# Substitutions in a minibinder against acyl carrier protein

The target was the acyl carrier protein of Corynebacterium massiliense, from a family that carries growing chains during fatty acid synthesis.

Target sequence: MSNDLEAQLKAHFNSDAAPADAPGNEPESTFAEVVQLVSKATGVSADDIERESSLEDLGATSLALIELTVRMEQEFGVRFEEKTAAGFTTVGEVVDYVDARRKQNQSAQS

The site centred on a target helix bearing L63, I66 and V70, with polar T61 and S62 at one end and charged E67 and E73 along it. Beside it lay a loop, R79 to E81, and a helical stretch holding E82, A85 and A86. A helical binder of 90 residues faced this surface with its second and third helices.

Starting binder sequence: MRELILRMLNSMAAEVAKALYAGASQKEIFKILMKYILKLREAADVYKKKYGEAAKREFLRLAKELMLEKVAELKELEAEVEAARAAANN

Computed backbone of the complex, before any changes:
């Protein structure tokens, strides 16, 4: 599959770059991972999902939202509180929440 | 531990299915789902107290895996209920 090869090249290229130490460089990686999970939970193609995409407009029912939170907890190791999960409106809000929590975890471990 | 998790998830599924057939709002369904997530987290804490942190991590790992399987079943039911409701409105 050409997608597997391209992903390997991107991972290798990014790990060789000095900017990989910058916390902000992960937003595209977090976005891509979150979009894949949103796509799986809602059934919408990843190509049709953008930061501005409304979770409601993507067809995210309560079951889909729970699936998304569980998958994100598995994938990213972050815990979602009930009020936070209920309050997400757009894909971008989810991405930003996950990214912030990942950066906190990295900082706390030092 | 698997049997305890399955028993809790089967109870969750029964409540959600009943709510779906009754035409409950998404808010009501979300409350049911969160109630059982919290119950699973409480059970994980019991495992931690009895057997230590590694047991809690394994409990939560298995609970998330089994939760996803049950949610997939409920999403199929949700789609069937929505299709039946749409057909009745035509």
């Amino acid at each position: 599959m050409s997608n597997d090869l391209e992903a390997q090249l991107k991972a290798h290229f990014n790990s060789d770059a000095a900017p990989a130490d910058a916390p902000g460089n992960e937003p595209e990686s977090t976005f891509a991972e979150v979009v894949q999970l949103v796509s799986k939970a809602t059934g919408v193609s990843a190509d049709d999902i953008e930061r501005e995409s409304s979770l409601e407009d993507l067809g995210a029912t309560s079951l889909a939202l729970i699936e998304l939170t569980v998958r994100m907890e598995q994938e990213f190791g972050v815990r979602f509180e009930e009020k936070t999960a209920a309050g997400f409106t757009t894909v971008g809000e989810v991405v930003d929440y996950v990214d912030a929590r990942r950066k906190q975890n990295q900082s706390a471990q030092s | 531990m698997r049997e305890l998790i399955l028993r809790m998830l089967n109870s969750m599924a029964a409540e959600v299915a009943k709510a779906l057939y009754a035409g409950a709002s998404q808010k009501e369904i979300f409350k049911i789902l969160m109630k059982y997530i919290l119950k699973l987290r409480e059970a994980a804490d019991v495992y931690k107290k009895k057997y230590g942190e590694a047991a809690k991590r394994e409990f939560l790992r298995l609970a998330k895996e089994l939760m996803l399987e049950k949610v997939a079943e409920l999403k199929e039911l949700e789609a069937e209920v929505e299709a039946a409701r749409a057909a009745a409105n035509n």

All structures and binding effects described here were computed, not measured.

## Step 1: M34W and E78Q

M34W with E78Q was predicted to be highly advantageous, and this design became the running best. On binder helix 2, M34 had touched target I66 and E82; tryptophan kept both and spread across T69, F80, E81 and A85. On helix 3, Q78 stayed against target T61 and L63 but lost the glutamate's hydrogen bond to T61. The broad ring, filling space between the target's helix and loop, was the likelier source of the gain, though neither substitution was tested alone.

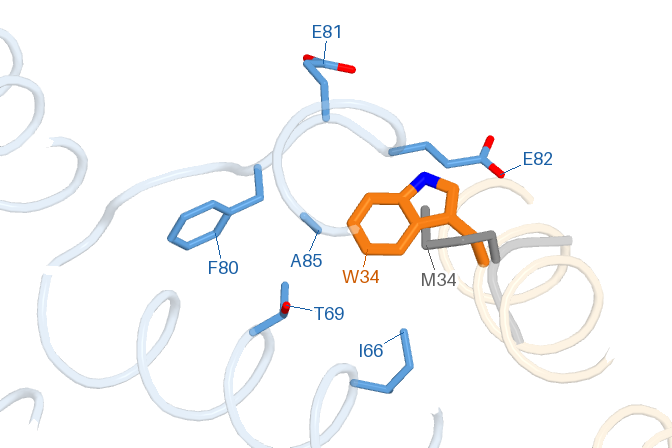
M34W among target I66, T69, F80, E81, E82 and A85, with the old side chain gray, the new one orange and target residues blue. Only one of the repeated predictions is pictured each time, with dashes for its possible hydrogen bonds; the description keeps to bonds found in a majority of the models.

## Step 2: F30Y and K64V

The F30Y and K64V variant ranked lower and was dropped. Tyrosine gained hydrogen bonds to the backbone of target E82 and A86 but lost phenylalanine's contacts with L65 and A85, and binder W34 also left A85. Valine still touched target V70 and Q74 but could not replace lysine's salt bridge to E73. The new hydrogen bonds apparently did not repay these losses.

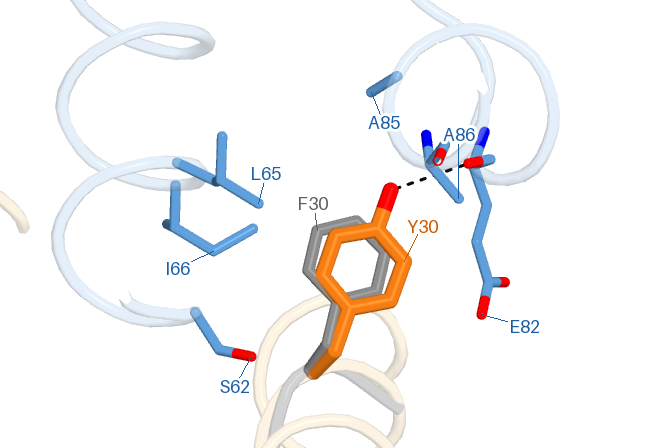
F30Y with target S62, L65, I66, E82, A85 and A86.

## Step 3: A13K and Q26E

A13K and Q26E together were predicted to be neutral, leaving the running best unchanged. Position 13, on helix 1, had no lasting contact with the target in either form. Glutamate at 26 reproduced glutamine's contact with target T61 and its hydrogen bonds to S62, plausibly because the two side chains share a shape and both accept hydrogen bonds.

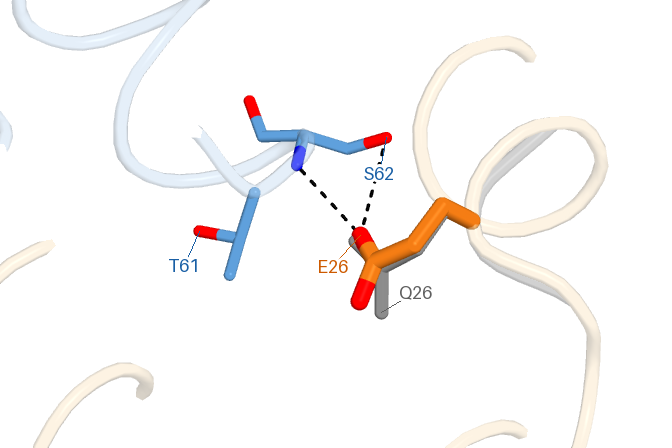
Q26E beside target T61 and S62.

## Step 4: W34K and L60E

Combining W34K with L60E was predicted to be severely damaging, and both were discarded. Of the patch that tryptophan had covered, lysine touched only target E82. Binder position 60, previously just grazing target R79, now formed a salt bridge with it. That charge pair seemed a poor exchange for a buried aromatic ring.

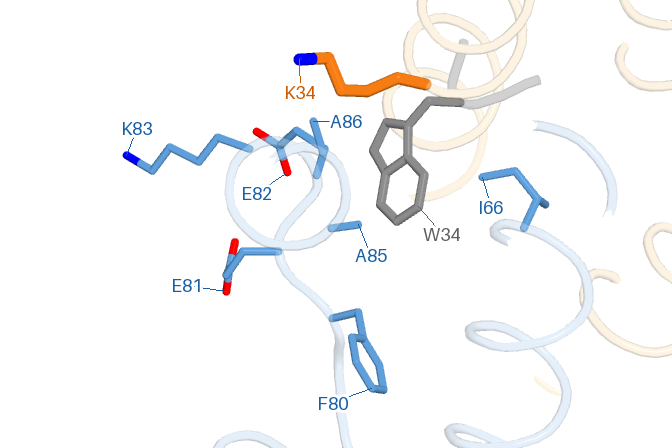
W34K near target I66, F80, E81, E82 and A85.

## Step 5: R41Y and V71D

With R41Y and V71D, the design was far less likely to bind, by the model, and was set aside. It could not be placed reliably, so only the old contacts offered clues. Binder R41 had formed a salt bridge with target E73 and a hydrogen bond to the F80 backbone, while binder V71 had rested on target L63. Losing the arginine could have been costly, as could pressing a carboxylate against leucine.

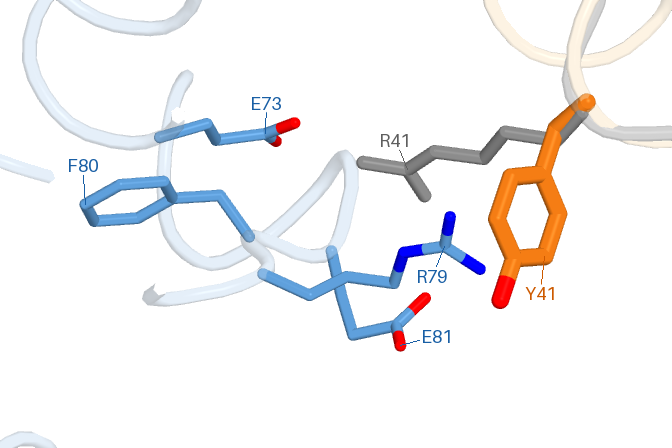
R41Y, with the variant laid onto the earlier design's pose, near target E73, R79, F80 and E81.

## Step 6: F30Y and R41F

F30Y paired with R41F underperformed in silico and was not kept. Tyrosine again traded nonpolar contacts for backbone hydrogen bonds, and binder W34 lost target T69 and A85. Phenylalanine at 41 still lay against target R79 and removed a pairing of like charges, but it gave up the bonds to E73 and F80, which may have mattered more.

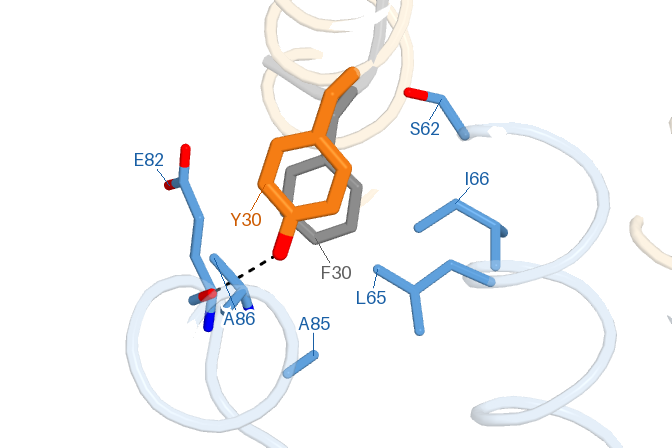
F30Y alongside target L65, I66, E82, A85 and A86.

## Step 7: F30M and K64E

The model judged F30M with K64E deleterious, so the running best stood. Methionine retained target S62, L65 and I66 but missed A85 and A86, suggesting that a flexible chain filled this space less well than a ring. Glutamate at 64 put a negative charge beside target E73, turning a salt bridge into probable repulsion.

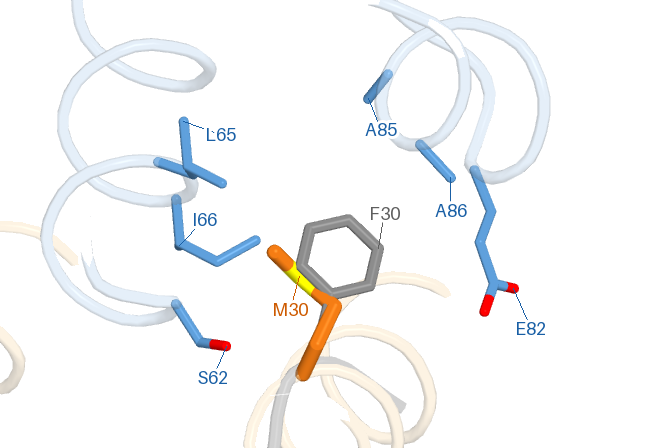
F30M with target S62, L65, I66, A85 and A86.

## Step 8: L33N and L60Y

L33N and L60Y gave a design that ranked lower and went no further. Leucine on helix 2 had spanned target S62, L63 and I66, whereas asparagine met only I66. Nearby, binder Q26 lost some of its hydrogen bonding to S62. Y60 gained a hydrogen bond to target R79, which probably could not offset a polar amide in the greasy centre of the site.

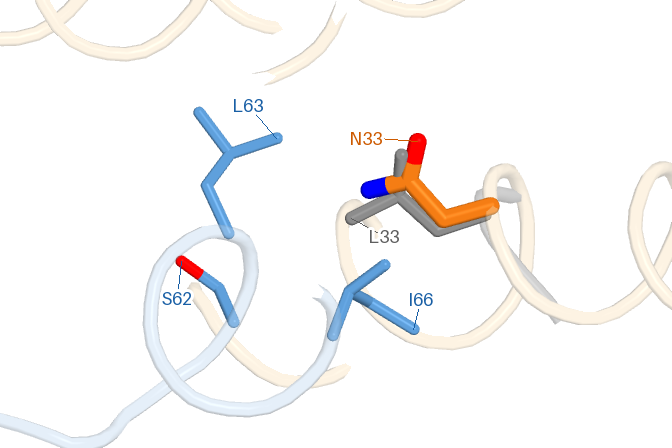
L33N facing target S62, L63 and I66.

## Step 9: F30Y, K31D, R41L and E65K

Together, F30Y, K31D, R41L and E65K were predicted to be damaging, and none was retained. Y30 repeated its earlier trade, with binder W34 again losing target T69 and A85. D31 brought a like charge close to target E82, and L41 gave up arginine's bonds to E73 and F80. Binder position 65 only brushed target Q74 either way, making the other substitutions likelier causes.

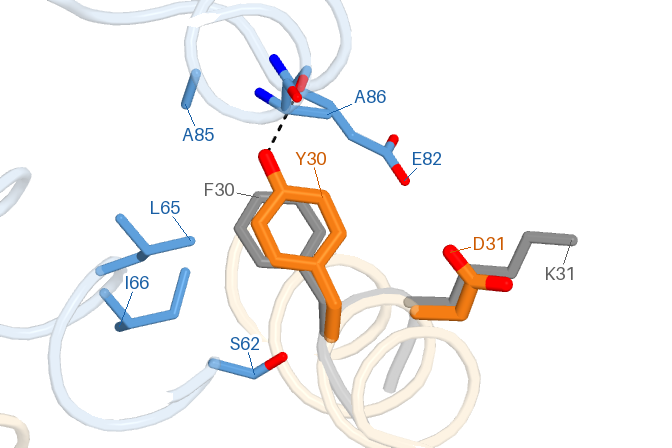
F30Y and K31D near target L65, I66, E82, A85 and A86.

## Step 10: A14G, W34F, Y51G and E80K

The set A14G, W34F, Y51G and E80K was predicted to be tolerated, without displacing the running best. Binder positions 14, 51 and 80 made no persistent target contacts before or after. Phenylalanine held target I66, E81 and E82 but let go of T69, F80 and A85. An aromatic ring that still reached I66 thus appeared sufficient, even with a smaller footprint.

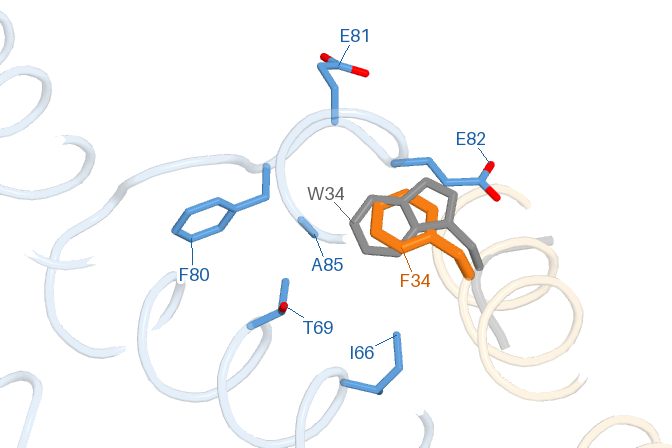
W34F among target I66, T69, F80, E81, E82 and A85.

## Step 11: K27N, I29R, K31D and L68H

The variant carrying K27N, I29R, K31D and L68H ranked far lower and was rejected. The model found no dependable arrangement for the complex. Previously, binder I29 had leaned on target S62, and L68 on target E67, V70 and R71, while K27 and K31 were marginal. Making both nonpolar contacts polar may have hurt, but no single cause could be identified.

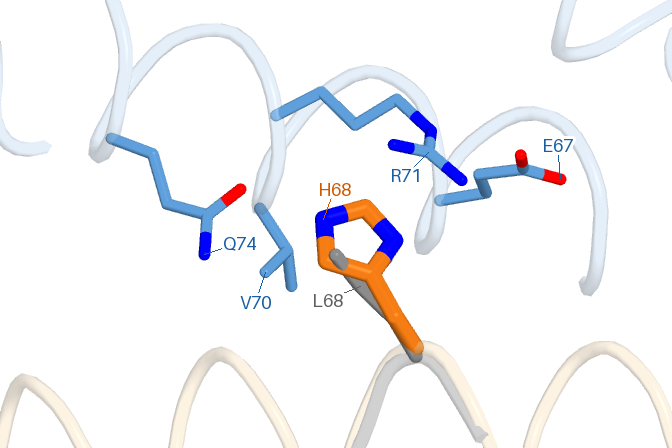
L68H, with the variant laid onto the earlier design's pose, near target E67, V70, R71 and Q74.

## Step 12: W34R and M67F

W34R with M67F underperformed badly in silico and was abandoned. Like lysine, arginine at 34 touched only target E82, and binder R41 lost its hydrogen bond to the target F80 backbone. F67 settled against target I66 and V70, where methionine had only skimmed V70, yet did not rescue the design. Position 34 seemed to need nonpolar bulk despite the glutamates nearby.

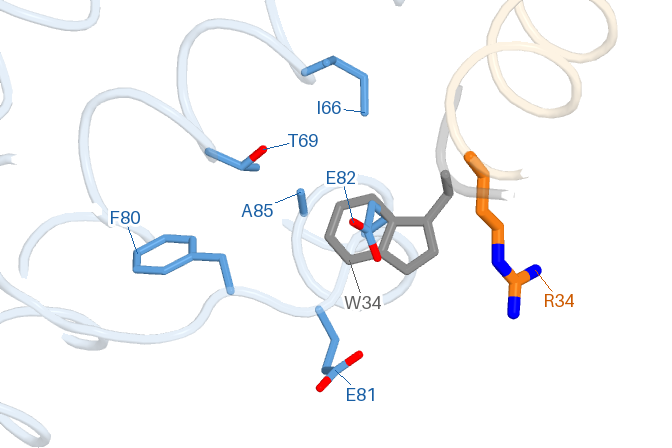
W34R near target I66, T69, F80, E81, E82 and A85.

## Step 13: L33M and K64R

L33M plus K64R ranked about level with the running best, which stayed in place. Methionine lost target S62 but preserved the nonpolar contacts with L63 and I66. Arginine kept the salt bridge and the contacts with target V70 and Q74, and lay more closely along E73. Each conserved its position's chemistry, which probably explained the similar result.

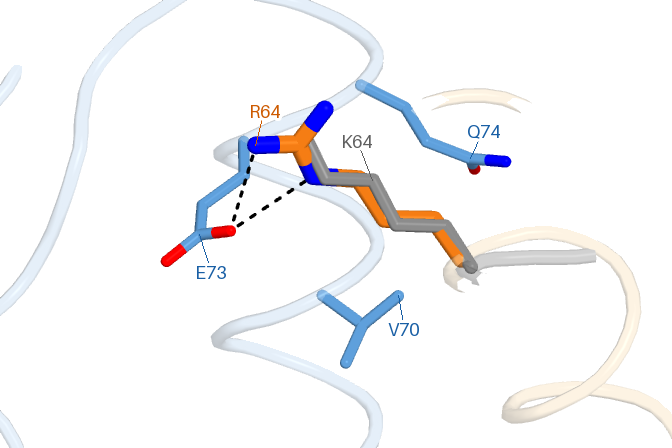
K64R beside target V70, E73 and Q74.

## Step 14: I37A, R41L, K64T and Q78M

I37A, R41L, K64T and Q78M were predicted to be strongly deleterious as a group and were not adopted. No trustworthy binding geometry emerged. The substitutions removed both positive partners of target E73, shortened a side chain that had touched I66, and replaced the glutamine beside T61 and L63. Their separate costs remained unknown.

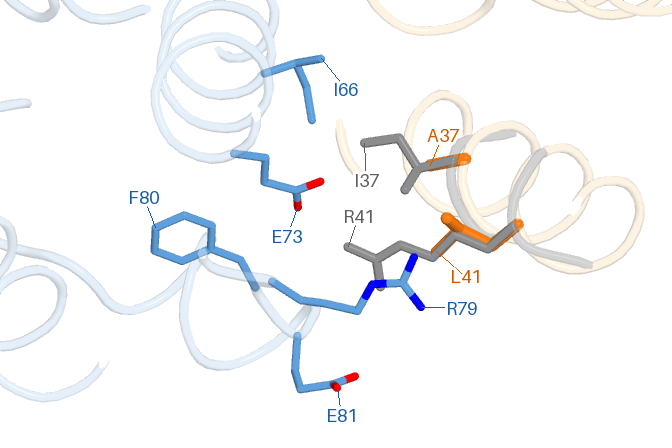
R41L and I37A, with the variant laid onto the earlier design's pose, near target I66, E73, R79 and F80.

## Step 15: I29T, R41K, K64D and Q78D

After I29T, R41K, K64D and Q78D, the design was less likely to bind, by the model, so the running best held. T29 still touched target S62. K41 kept the salt bridge to target E73 but lost the hydrogen bond to F80, while D64 lost its own bridge to E73. The shorter D78 scarcely reached target T61 and L63. Several modest losses may have added up.

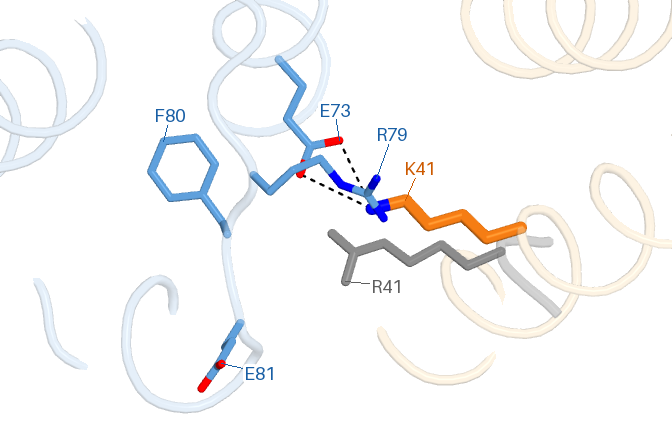
R41K with target E73, R79, F80 and E81.

## Step 16: W34K, I37V, R41S and V71I

W34K, I37V, R41S and V71I together ranked much lower and were discarded. K34 again met only target E82, V37 lost I66, and S41 had no lasting target contact. On helix 3, I71 extended from target L63 to I66 and E67, but this apparently could not compensate for stripping so much from helix 2.

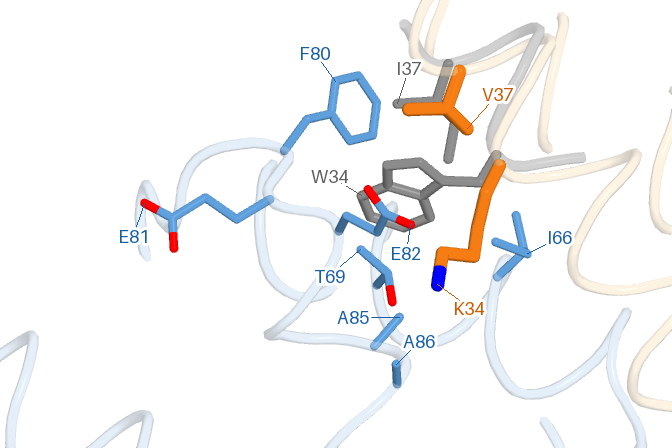
W34K and I37V near target I66, T69, F80, E81 and E82.

## Step 17: K31R, K64R, L68V and E82R

The combination of K31R, K64R, L68V and E82R outperformed the running best in silico and replaced it. R64 added close contact with target E73 while keeping the salt bridge. V68 retained target E67 and R71 but lost V70. R31, like lysine, only grazed target E82, and binder position 82 stayed clear of the target.

These contacts did not readily explain the gain, especially as K64R had appeared in the neutral step 13. Added positive charge may have suited this acidic target, but that was an inference.

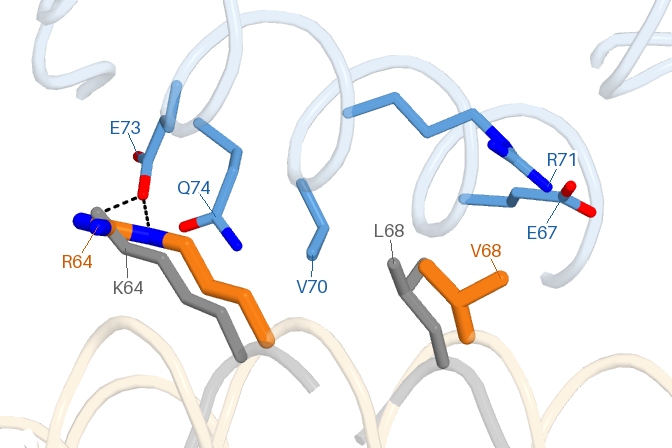
K64R and L68V facing target E67, V70, R71, E73 and Q74.

## Step 18: K75E and Q78A

K75E with Q78A was predicted to be damaging relative to the new running best and was not kept. Lysine on helix 3 had formed a salt bridge with target E67, hydrogen-bonded to the A41 backbone and touched L63 and A64. Glutamate kept only L63 and gained a hydrogen bond to T61, while alanine at 78 hardly reached L63. The lost charge pair and thinner cover over L63 were both plausible causes.

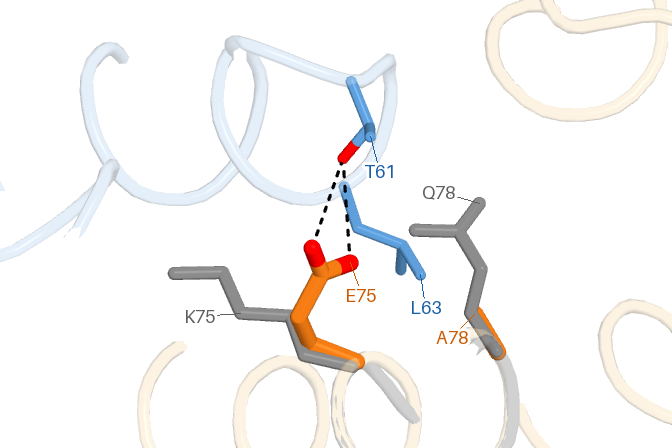
K75E and Q78A, with the old binder laid onto the new pose, near target T61 and L63.

## The final design

The best design overall came from step 17 and carried K31R, M34W, K64R, L68V, E78Q and E82R. It ranked far higher than the start, with a confidently predicted interface.

Final binder sequence: MRELILRMLNSMAAEVAKALYAGASQKEIFRILWKYILKLREAADVYKKKYGEAAKREFLRLARELMVEKVAELKELQAEVRAARAAANN

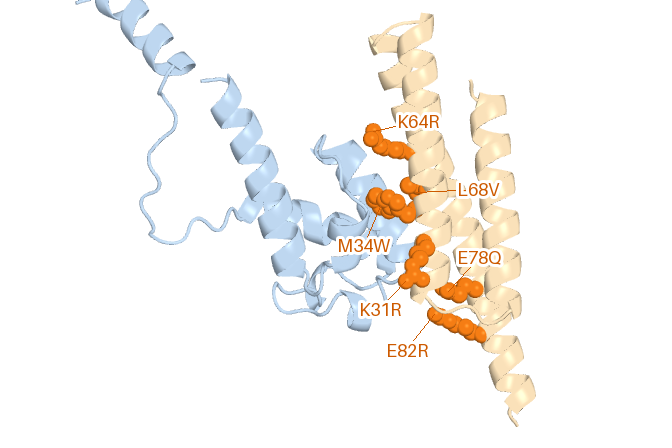
The whole final complex, with the target pale blue, the binder pale orange and side chains that differ from the start as orange spheres.

## What this target wants from a binder

The predictions favored a nonpolar centre over target L63 and I66, though every substitution was tested alongside others. Binder position 34 did best with an aromatic ring, tryptophan or phenylalanine. Phenylalanine suited position 30, leucine or methionine 33, and isoleucine 37, with V71 and L74 covering target L63.

Around that centre, the model favored positive side chains facing the target's glutamates: arginine at 41 and arginine or lysine at 64 for E73, and lysine at 75 for E67. Glutamine or glutamate served at 26, hydrogen-bonding to target S62.

The predictions argued against lysine or arginine at 34, tyrosine at 30, polar residues at 33 or 71, replacing R41, and acidic residues at 31, 64 or 75. New hydrogen bonds or salt bridges did not rescue designs that had given up central nonpolar contacts.